# Designing a nanobody against a bacterial DUF4926 domain-containing protein

Target sequence: MIQIHDYVAILEDIENTPVTRGTTGTVVSKLSDTHLLVEFSDSEGQVYEQIPIHRNNLLVLHQITEDLEVG

Starting nanobody, numbered sequentially along the chain: EVQLLESGGGEVQPGGSLRLSCAASGFQDDNDFYSWYRQAPGKQREWVSTIHDGYILNYAESVKGRFTISRDNAKNTLYLQMSSLRAEDTAVYYCAKFALSDDETSPIIPEKYWGQGTLVTVKP

Backbone model:
């Protein structure tokens, strides 16, 4: 289940927006049983889009943090 | 025919206020998903605010506390109340709508519709 604050990748281009397959964003709201509001920011932190996206067009990205040992 | 028509732009002094309107017609979906964007001269278009379901309200950090998005469902009209206006708010303001299917079986790509824009000029 995709949840608010999940980091996600877009699986298909979104027409009439700059968001394309593989673009990443953050879930900011649940709109319905099928759609989530995803927020997209540029490298400077400026939000350039908020898009309602069907849950089947989202891939949840899990950041795996591992302790790295020197040597 | 689907249509979004902005109005209410104009010239204003710094610290002034304006209310922008966006009349929506012809949409067949019953989702209430609307946004405002703006594009300053020589810059890329930026997101300003989003409203869904009449009370889910989001704002760009640069406008929080100064701008208020709202909608009148009876008039099918979206509003952006702008106050404490600054020179950097000078831009063409666009309303936009995503047409959505709320269908479990449809991975429908949402279709975004844009208005023609209304110019807001804040005098230096």

Every effect reported here rests on how a computer model rates a predicted interface, so structures and outcomes alike are computed, not measured.

## Step 1: F33V and P110L

Do the binder substitutions F33V and P110L damage the interface?

Prediction: No, binding likely holds, and the starting design remains the baseline.

In CDR1, Phe33 rests against the target's Leu31, Leu37 and Pro52, and the smaller valine gives up Leu37. In CDR3, Leu110 keeps proline's contact with target Ile14 and adds Pro52, while binder Asn58 gains a hydrogen bond to target Glu39. Gains and losses may cancel.

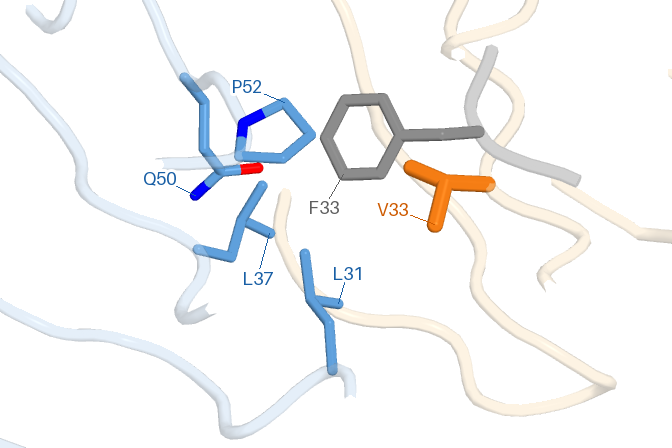
F33V with target Leu31, Leu37 and Pro52, showing the old side chain in gray, the new in orange and target residues in blue. These views use one predicted model apiece and draw its polar contacts as dashes; the text goes by what most predictions agree on, which may be fewer bonds.

## Step 2: F33Y and K112D

What is the verdict on F33Y with K112D?

Prediction: Detrimental.

Lys112 in CDR3 forms a salt bridge with target Glu49 and a backbone hydrogen bond to target Asn16. Aspartate would bring like charges together, and Tyr33 would add a hydroxyl to a hydrophobic patch. Both explanations are tentative, since the variant cannot be placed reliably on the target.

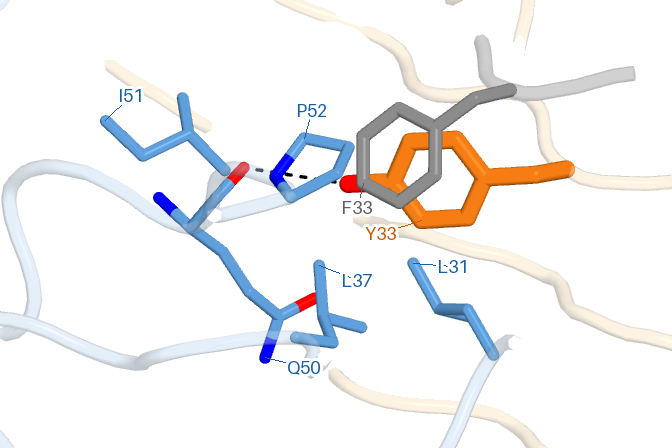
F33Y with target Leu31, Leu37 and Pro52.

## Step 3: P107Y and K112H

Does the P107Y, K112H variant retain less affinity than the baseline?

Prediction: Yes, it is expected to retain less.

Pro107 in CDR3 only grazes target His54, so there is little contact to lose there. A mostly uncharged histidine at 112 would probably forfeit the salt bridge to target Glu49, but no dependable complex emerges to confirm this.

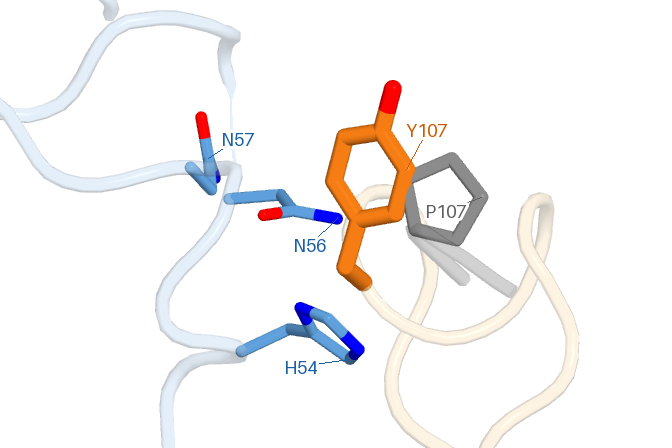
P107Y with target His54, Asn56 and Asn57.

## Step 4: S101D, I109E and K112R

Would S101D, I109E and K112R, all in CDR3, harm the interface?

Prediction: No, binding likely stays about the same, and the baseline is kept.

Arg112 preserves the salt bridge to target Glu49, though not the bond to Asn16, suggesting that charge matters more. Glu109 retains target Ile14 but leaves Glu12, and Asp101 drops serine's faint contacts with target Thr34 and His35. Binder Asn58 now leans on target Gln50, while binder Pro110 loses target Ile14.

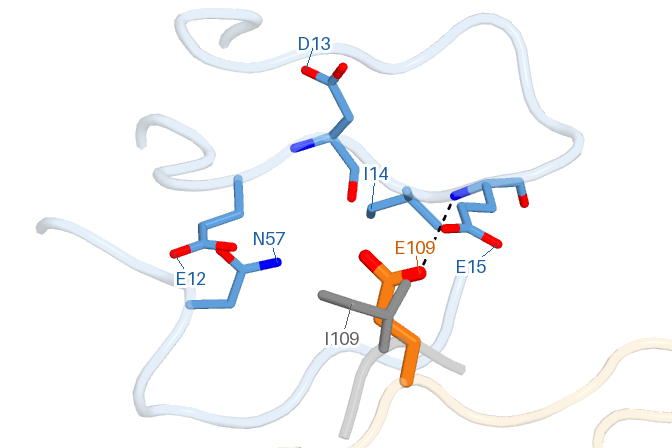
I109E with target Glu12, Asp13, Ile14 and Glu15.

## Step 5: L100I and P107S

What is the verdict on L100I with P107S?

Prediction: Beneficial, and both substitutions enter the baseline.

CDR3 residue 100 moves its packing from target Pro52 to His35. Ser107 makes no lasting contact, but neighbouring Ile108 now settles against target His54, which Pro107 only brushed. Removing a rigid proline may let the loop adjust, although the different branching of isoleucine could also contribute.

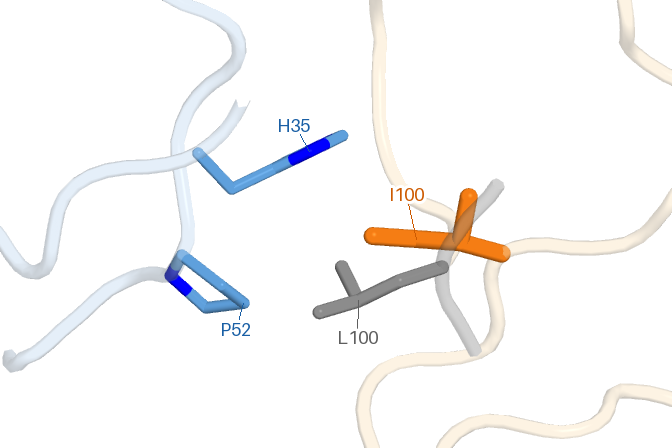
L100I with target His35 and Pro52.

## Step 6: I108G and I109R

Do I108G and I109R leave less affinity than the baseline has?

Prediction: Yes, modelled affinity falls.

Binder Ile108 lies against target His54, Asn56 and Asn57, and binder Ile109 against target Glu12. Neither replacement holds a steady contact, so arginine finds no salt bridge despite the acidic residues nearby. Losing both adjacent contacts may loosen this stretch of CDR3.

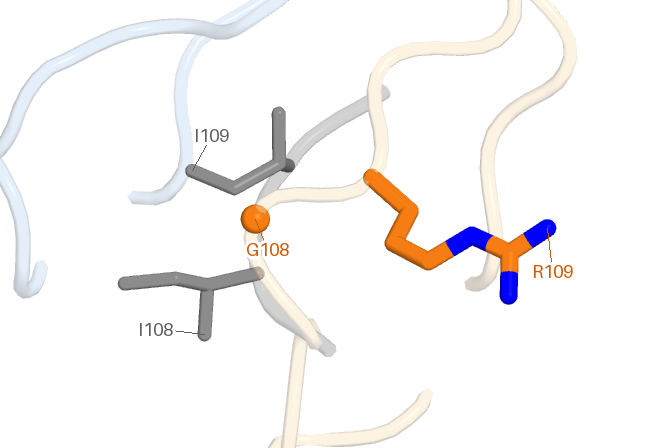
I108G and I109R, with the old binder overlaid on the new pose and no target residue near enough to draw.

## Step 7: F98I, I108Q and K112H

Do F98I, I108Q and K112H damage the interface?

Prediction: Yes, binding likely suffers greatly.

Three sets of CDR3 contacts are at stake: Phe98 with target Thr17, Ile51 and Pro52; Ile108 with target His54, Asn56 and Asn57; and Lys112 with target Asn16 and Glu49. Removing an aromatic ring and a positive charge is plausibly costly, but the variant's pose is too uncertain to show what breaks.

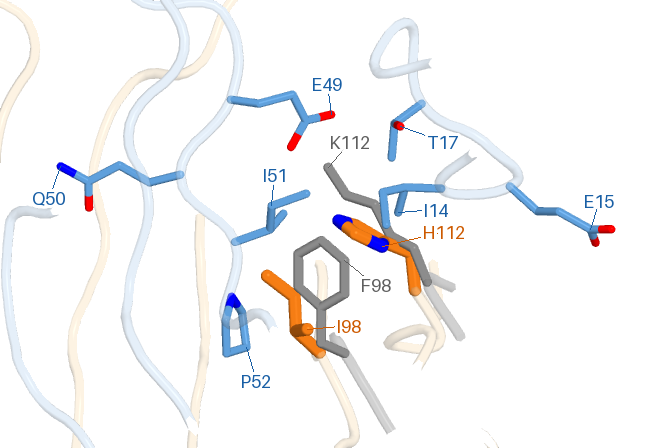
F98I and K112H with target Thr17, Glu49, Ile51 and Pro52.

## Step 8: I56A, S101H and I108G

How do I56A, S101H and I108G fare together?

Prediction: They are beneficial, and all three join the baseline.

Binder positions 56, in CDR2, and 101 have no stable contact before or after. Gly108 only skims target His54 and Asn57, yet binder Ser107 gains a backbone hydrogen bond to that asparagine, perhaps through glycine's flexibility. Binder Asn58 also takes over Thr50's hydrogen bond to target Gln50. Compared with step 6, this suggests that I108G depends on its accompanying substitutions.

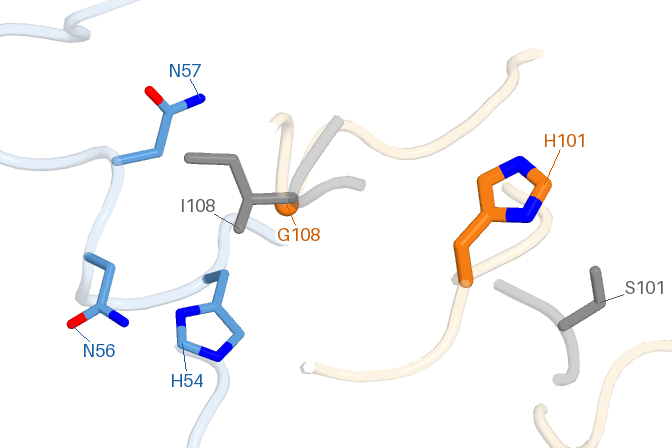
I108G and S101H with target His54, Asn56 and Asn57.

## Step 9: F33W, H52W and F98V

Does the F33W, H52W, F98V variant retain less affinity than the baseline?

Prediction: Yes, it is computed to retain less.

Trp33 loses target Leu37 and Val98 loses target Thr17, while Trp52 in CDR2 meets target Leu31 just as histidine does. Binder Tyr37 and Thr50 gain hydrogen bonds to target Gln50, but these apparently do not make up for the poorer packing.

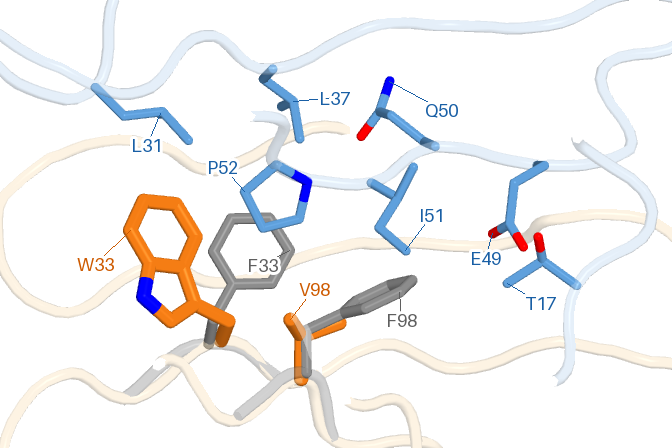
F33W and F98V with target Thr17, Leu31, Leu37, Ile51 and Pro52.

## Step 10: F33W and T50E

Would F33W with T50E hurt the interface?

Prediction: Yes, binding likely suffers badly.

Trp33 trades target Leu37 for His35. In CDR2, Thr50 lightly touches target Gln50, and glutamate makes only glancing contact with target Leu37, Gln50 and Pro52. An unpaired charge beside this largely hydrophobic surface may be expensive, though its effect cannot be separated from tryptophan's.

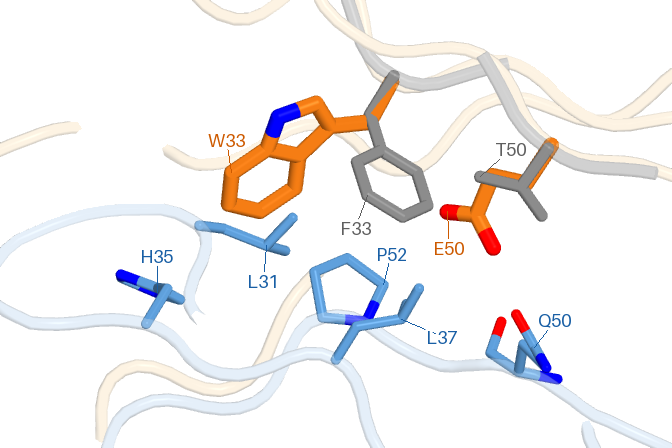
F33W and T50E with target His35, Leu37, Gln50 and Pro52.

## Step 11: G108F and P110L

What is the verdict on G108F with P110L?

Prediction: Strongly detrimental.

Phe108 reaches target Glu12 and Asn57, and Leu110 adds target Ile14 and Ile51 to Pro52. Binder Ser107 gains packing against target His54 but loses its backbone bond to Asn57. Binder Asn58 and Ile109 also release target Gln50 and Glu12, respectively. Extra packing seems a poor exchange for these interactions.

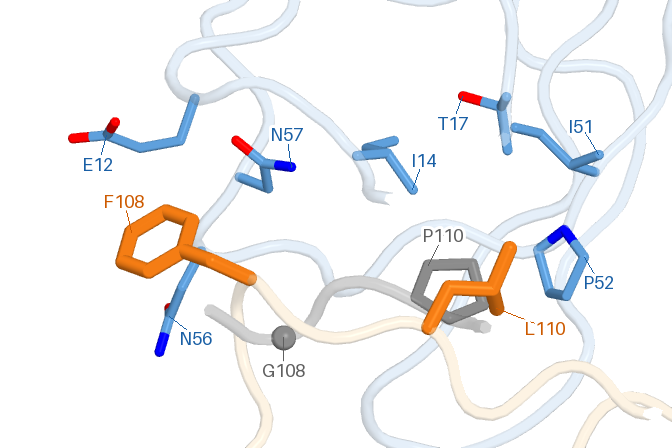
G108F and P110L with target Glu12, Ile14, Ile51, Pro52 and Asn57.

## Step 12: F33Y and P110F

Is affinity lower than the baseline's with F33Y and P110F?

Prediction: Yes, it is expected to be far lower.

Tyr33 keeps only target Leu31, losing Leu37 and Pro52, while Phe110 extends from target Pro52 to Ile51. Binder Arg45 gains a salt bridge to target Glu49, but binder Asn58 and Ile109 again lose their partners. The added hydroxyl and bulk may keep the surfaces from seating closely.

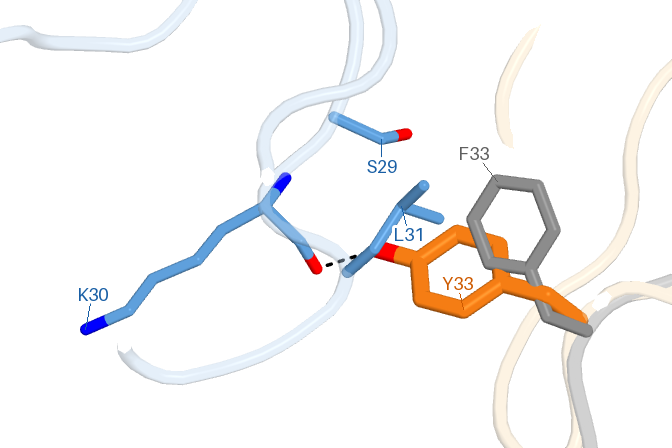
F33Y with target Ser29, Lys30 and Leu31, the old binder overlaid on the new pose.

## Step 13: T50L, N58Y and I109T

Do T50L, N58Y and I109T damage the interface?

Prediction: Yes, binding likely suffers severely.

In CDR2, Asn58 hydrogen-bonds to target Gln50 and Thr50 sits just beside it, so larger side chains may crowd that spot. Threonine also shortens binder residue 109, which rests on target Glu12 and Asn57. Without a trustworthy pose, the cause stays open.

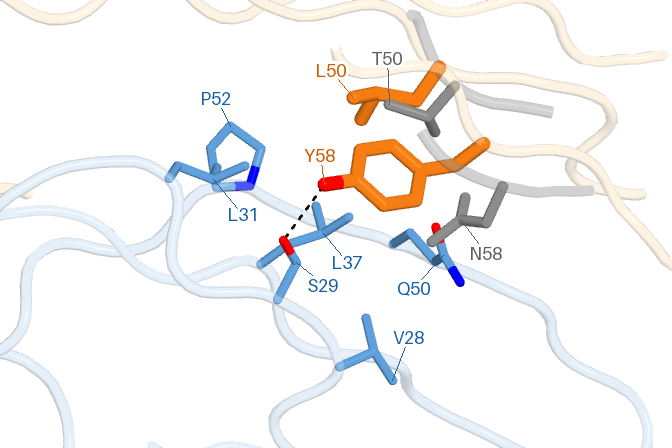
T50L and N58Y with target Leu31, Leu37, Gln50 and Pro52.

## Step 14: P110L and K112R

What is the verdict on P110L with K112R?

Prediction: Beneficial, and the pair is carried into the baseline.

Where proline meets only target Pro52, Leu110 also covers Ile14 and Ile51, a good hydrophobic match. Arg112 keeps the salt bridge to target Glu49. As the pose shifts, binder Thr50 and Ser107 gain hydrogen bonds to target Gln50 and Glu12, respectively, and binder Ile100 reaches target Leu31.

These gains appear to outweigh losing the bonds from binder residues 112 and Trp114 to target Asn16, and Ile109's packing against target Glu12. Each substitution appears earlier without an overall gain, so neither earns sole credit.

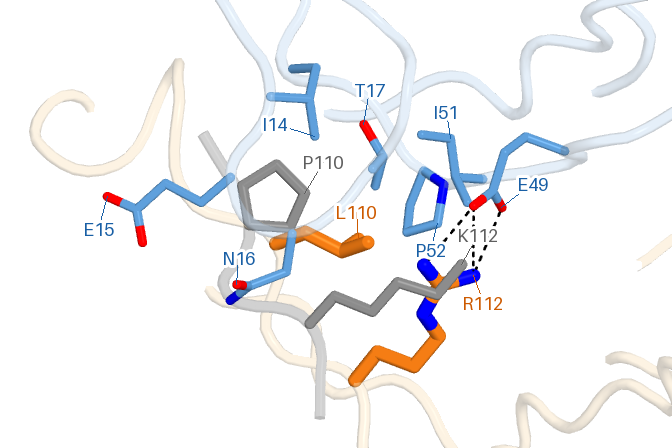
P110L and K112R with target Ile14, Asn16, Glu49, Ile51 and Pro52.

## Step 15: H52Q and G108Y

Does the H52Q, G108Y variant retain less affinity than the baseline?

Prediction: Yes, it is modelled to retain much less.

Gln52 loses histidine's contact with target Leu31. Gly108 now forms a backbone-to-backbone hydrogen bond with target Glu15, which tyrosine exchanges for packing against Glu12. The binder shifts and finds some new contacts, but its Phe33 leaves target Leu31 and Leu37, and its Tyr37 stops hydrogen-bonding to target Glu49. This wider disruption probably explains the drop.

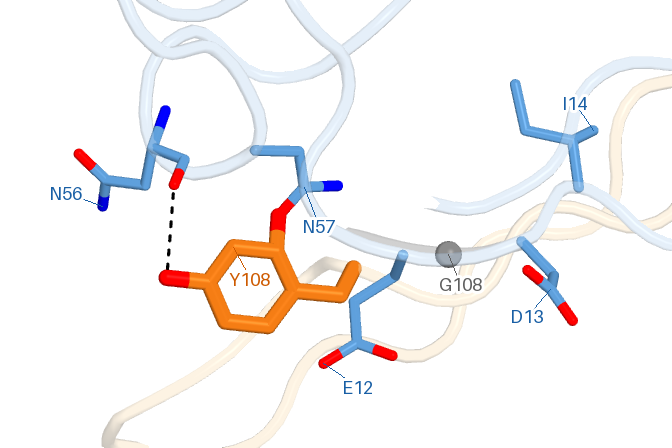
G108Y with target Glu12, Ile14 and Asn57.

## Step 16: F98H and H101D

Would F98H with H101D weaken the interface?

Prediction: Yes, binding likely suffers.

His98 keeps target Pro52 but loses Ile51, while binder residue 101 remains at the fringe, near target His35. A smaller, polar ring at 98 probably suits the hydrophobic surface less well. A new salt bridge from binder Arg45 to target Glu49 does not rescue the design.

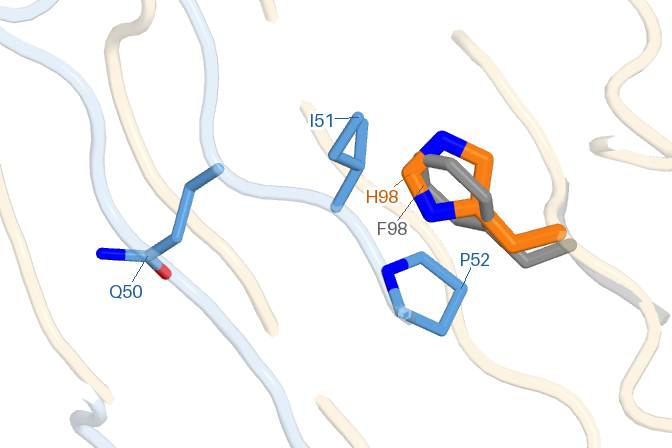
F98H with target Gln50, Ile51 and Pro52.

## Step 17: F33Y, I100V and R112K

How do F33Y, I100V and R112K fare?

Prediction: They are strongly detrimental.

Binder Phe33 and Ile100 together cover target Leu31, His35, Leu37 and Pro52. Adding a hydroxyl to one and trimming the other may spoil that shared patch. Lys112 seems less suspect because, like arginine, it pairs with target Glu49 in earlier designs. No reliable pose is available to check this.

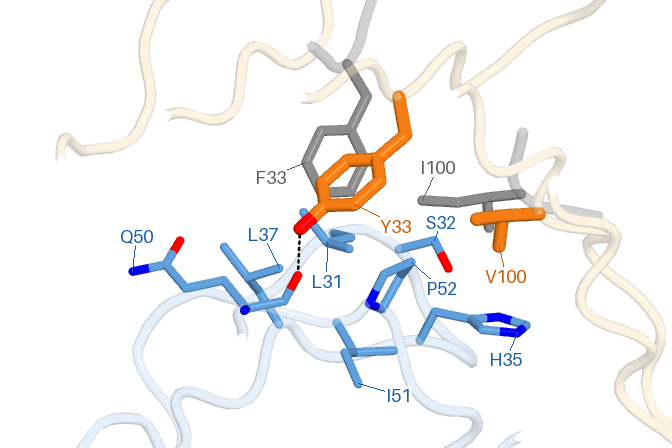
F33Y and I100V with target Leu31, His35, Leu37 and Pro52.

## Step 18: S107R and G108I

Do S107R and G108I leave less affinity than the baseline has?

Prediction: Yes, computed affinity falls sharply.

Arg107 swaps serine's hydrogen bonds to target Glu12 and Asn57 for a salt bridge with Glu15. Ile108 keeps the backbone bond to target Glu15 and adds packing against Ile14 and Asn57. Although CDR3 gains other hydrogen bonds, the pose moves, separating binder Phe33 from target Leu37 and binder Tyr37 from target Glu49. The loop seems to gain at the expense of the core.

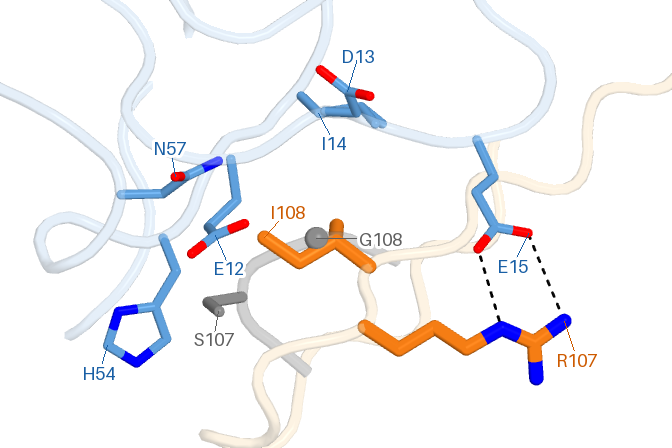
S107R and G108I with target Glu12, Ile14, Glu15 and Asn57.

## Step 19: F33M and R112Y

Do F33M and R112Y damage the interface?

Prediction: Yes, binding likely suffers heavily.

Met33 keeps phenylalanine's partners, whereas Tyr112 gives up the salt bridge to target Glu49 and lies against Pro52. Binder Ser107 gains contact with target His54 but loses its bond to Glu12, and binder Glu46 loses its bond to target Gln46. The missing charge is the likeliest cause, though methionine may contribute.

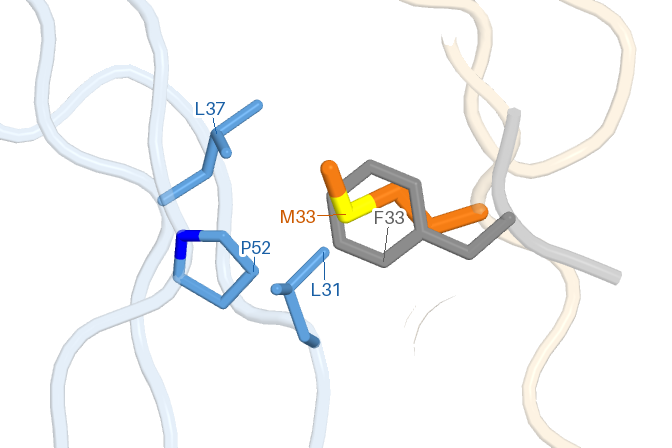
F33M with target Leu31, Leu37 and Pro52.

## What this target wants from a binder

The best design is the baseline from step 14: EVQLLESGGGEVQPGGSLRLSCAASGFQDDNDFYSWYRQAPGKQREWVSTIHDGYALNYAESVKGRFTISRDNAKNTLYLQMSSLRAEDTAVYYCAKFAIHDDETSSGILERYWGQGTLVTVKP

It carries I56A, L100I, S101H, P107S, I108G, P110L and K112R. It is predicted to bind far better than the starting nanobody, with moderate confidence in the modelled interface.

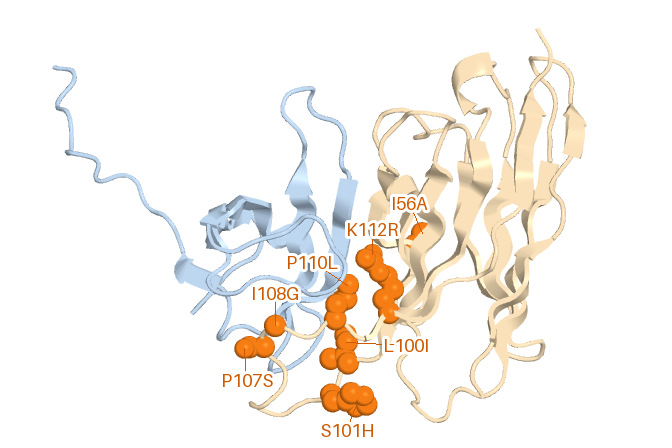
The whole final complex, with the target in pale blue, the binder in pale orange and side chains that differ from the start as orange spheres.

The predictions favor a hydrophobic cluster around target Pro52. Binder Phe33 and Ile100 cover the side with target Leu31, His35 and Leu37, while binder Phe98 and Leu110 cover the side with target Ile51 and Ile14. Beside this cluster, they favor a positive side chain, arginine or lysine, at binder position 112 to pair with target Glu49.

Small residues are favored at binder positions 107 and 108, where serine and glycine hydrogen-bond to target Glu12, Glu15 and Asn57. Compact polar residues, binder Thr50 and Asn58, suit target Gln50. Framework Tyr37 and Trp47 engage the target stretch from Val47 to Gln50, although no step tests them.

The predictions disfavor designs with tyrosine or tryptophan at binder position 33, larger residues at 50, smaller or more polar ones at 98, bulk restored at 108, or no positive charge at 112. Because substitutions always come in groups, each of these preferences is an inference. Overall, the predictions favor adding contacts while keeping the hydrophobic cluster and the interactions with target Glu49 in place.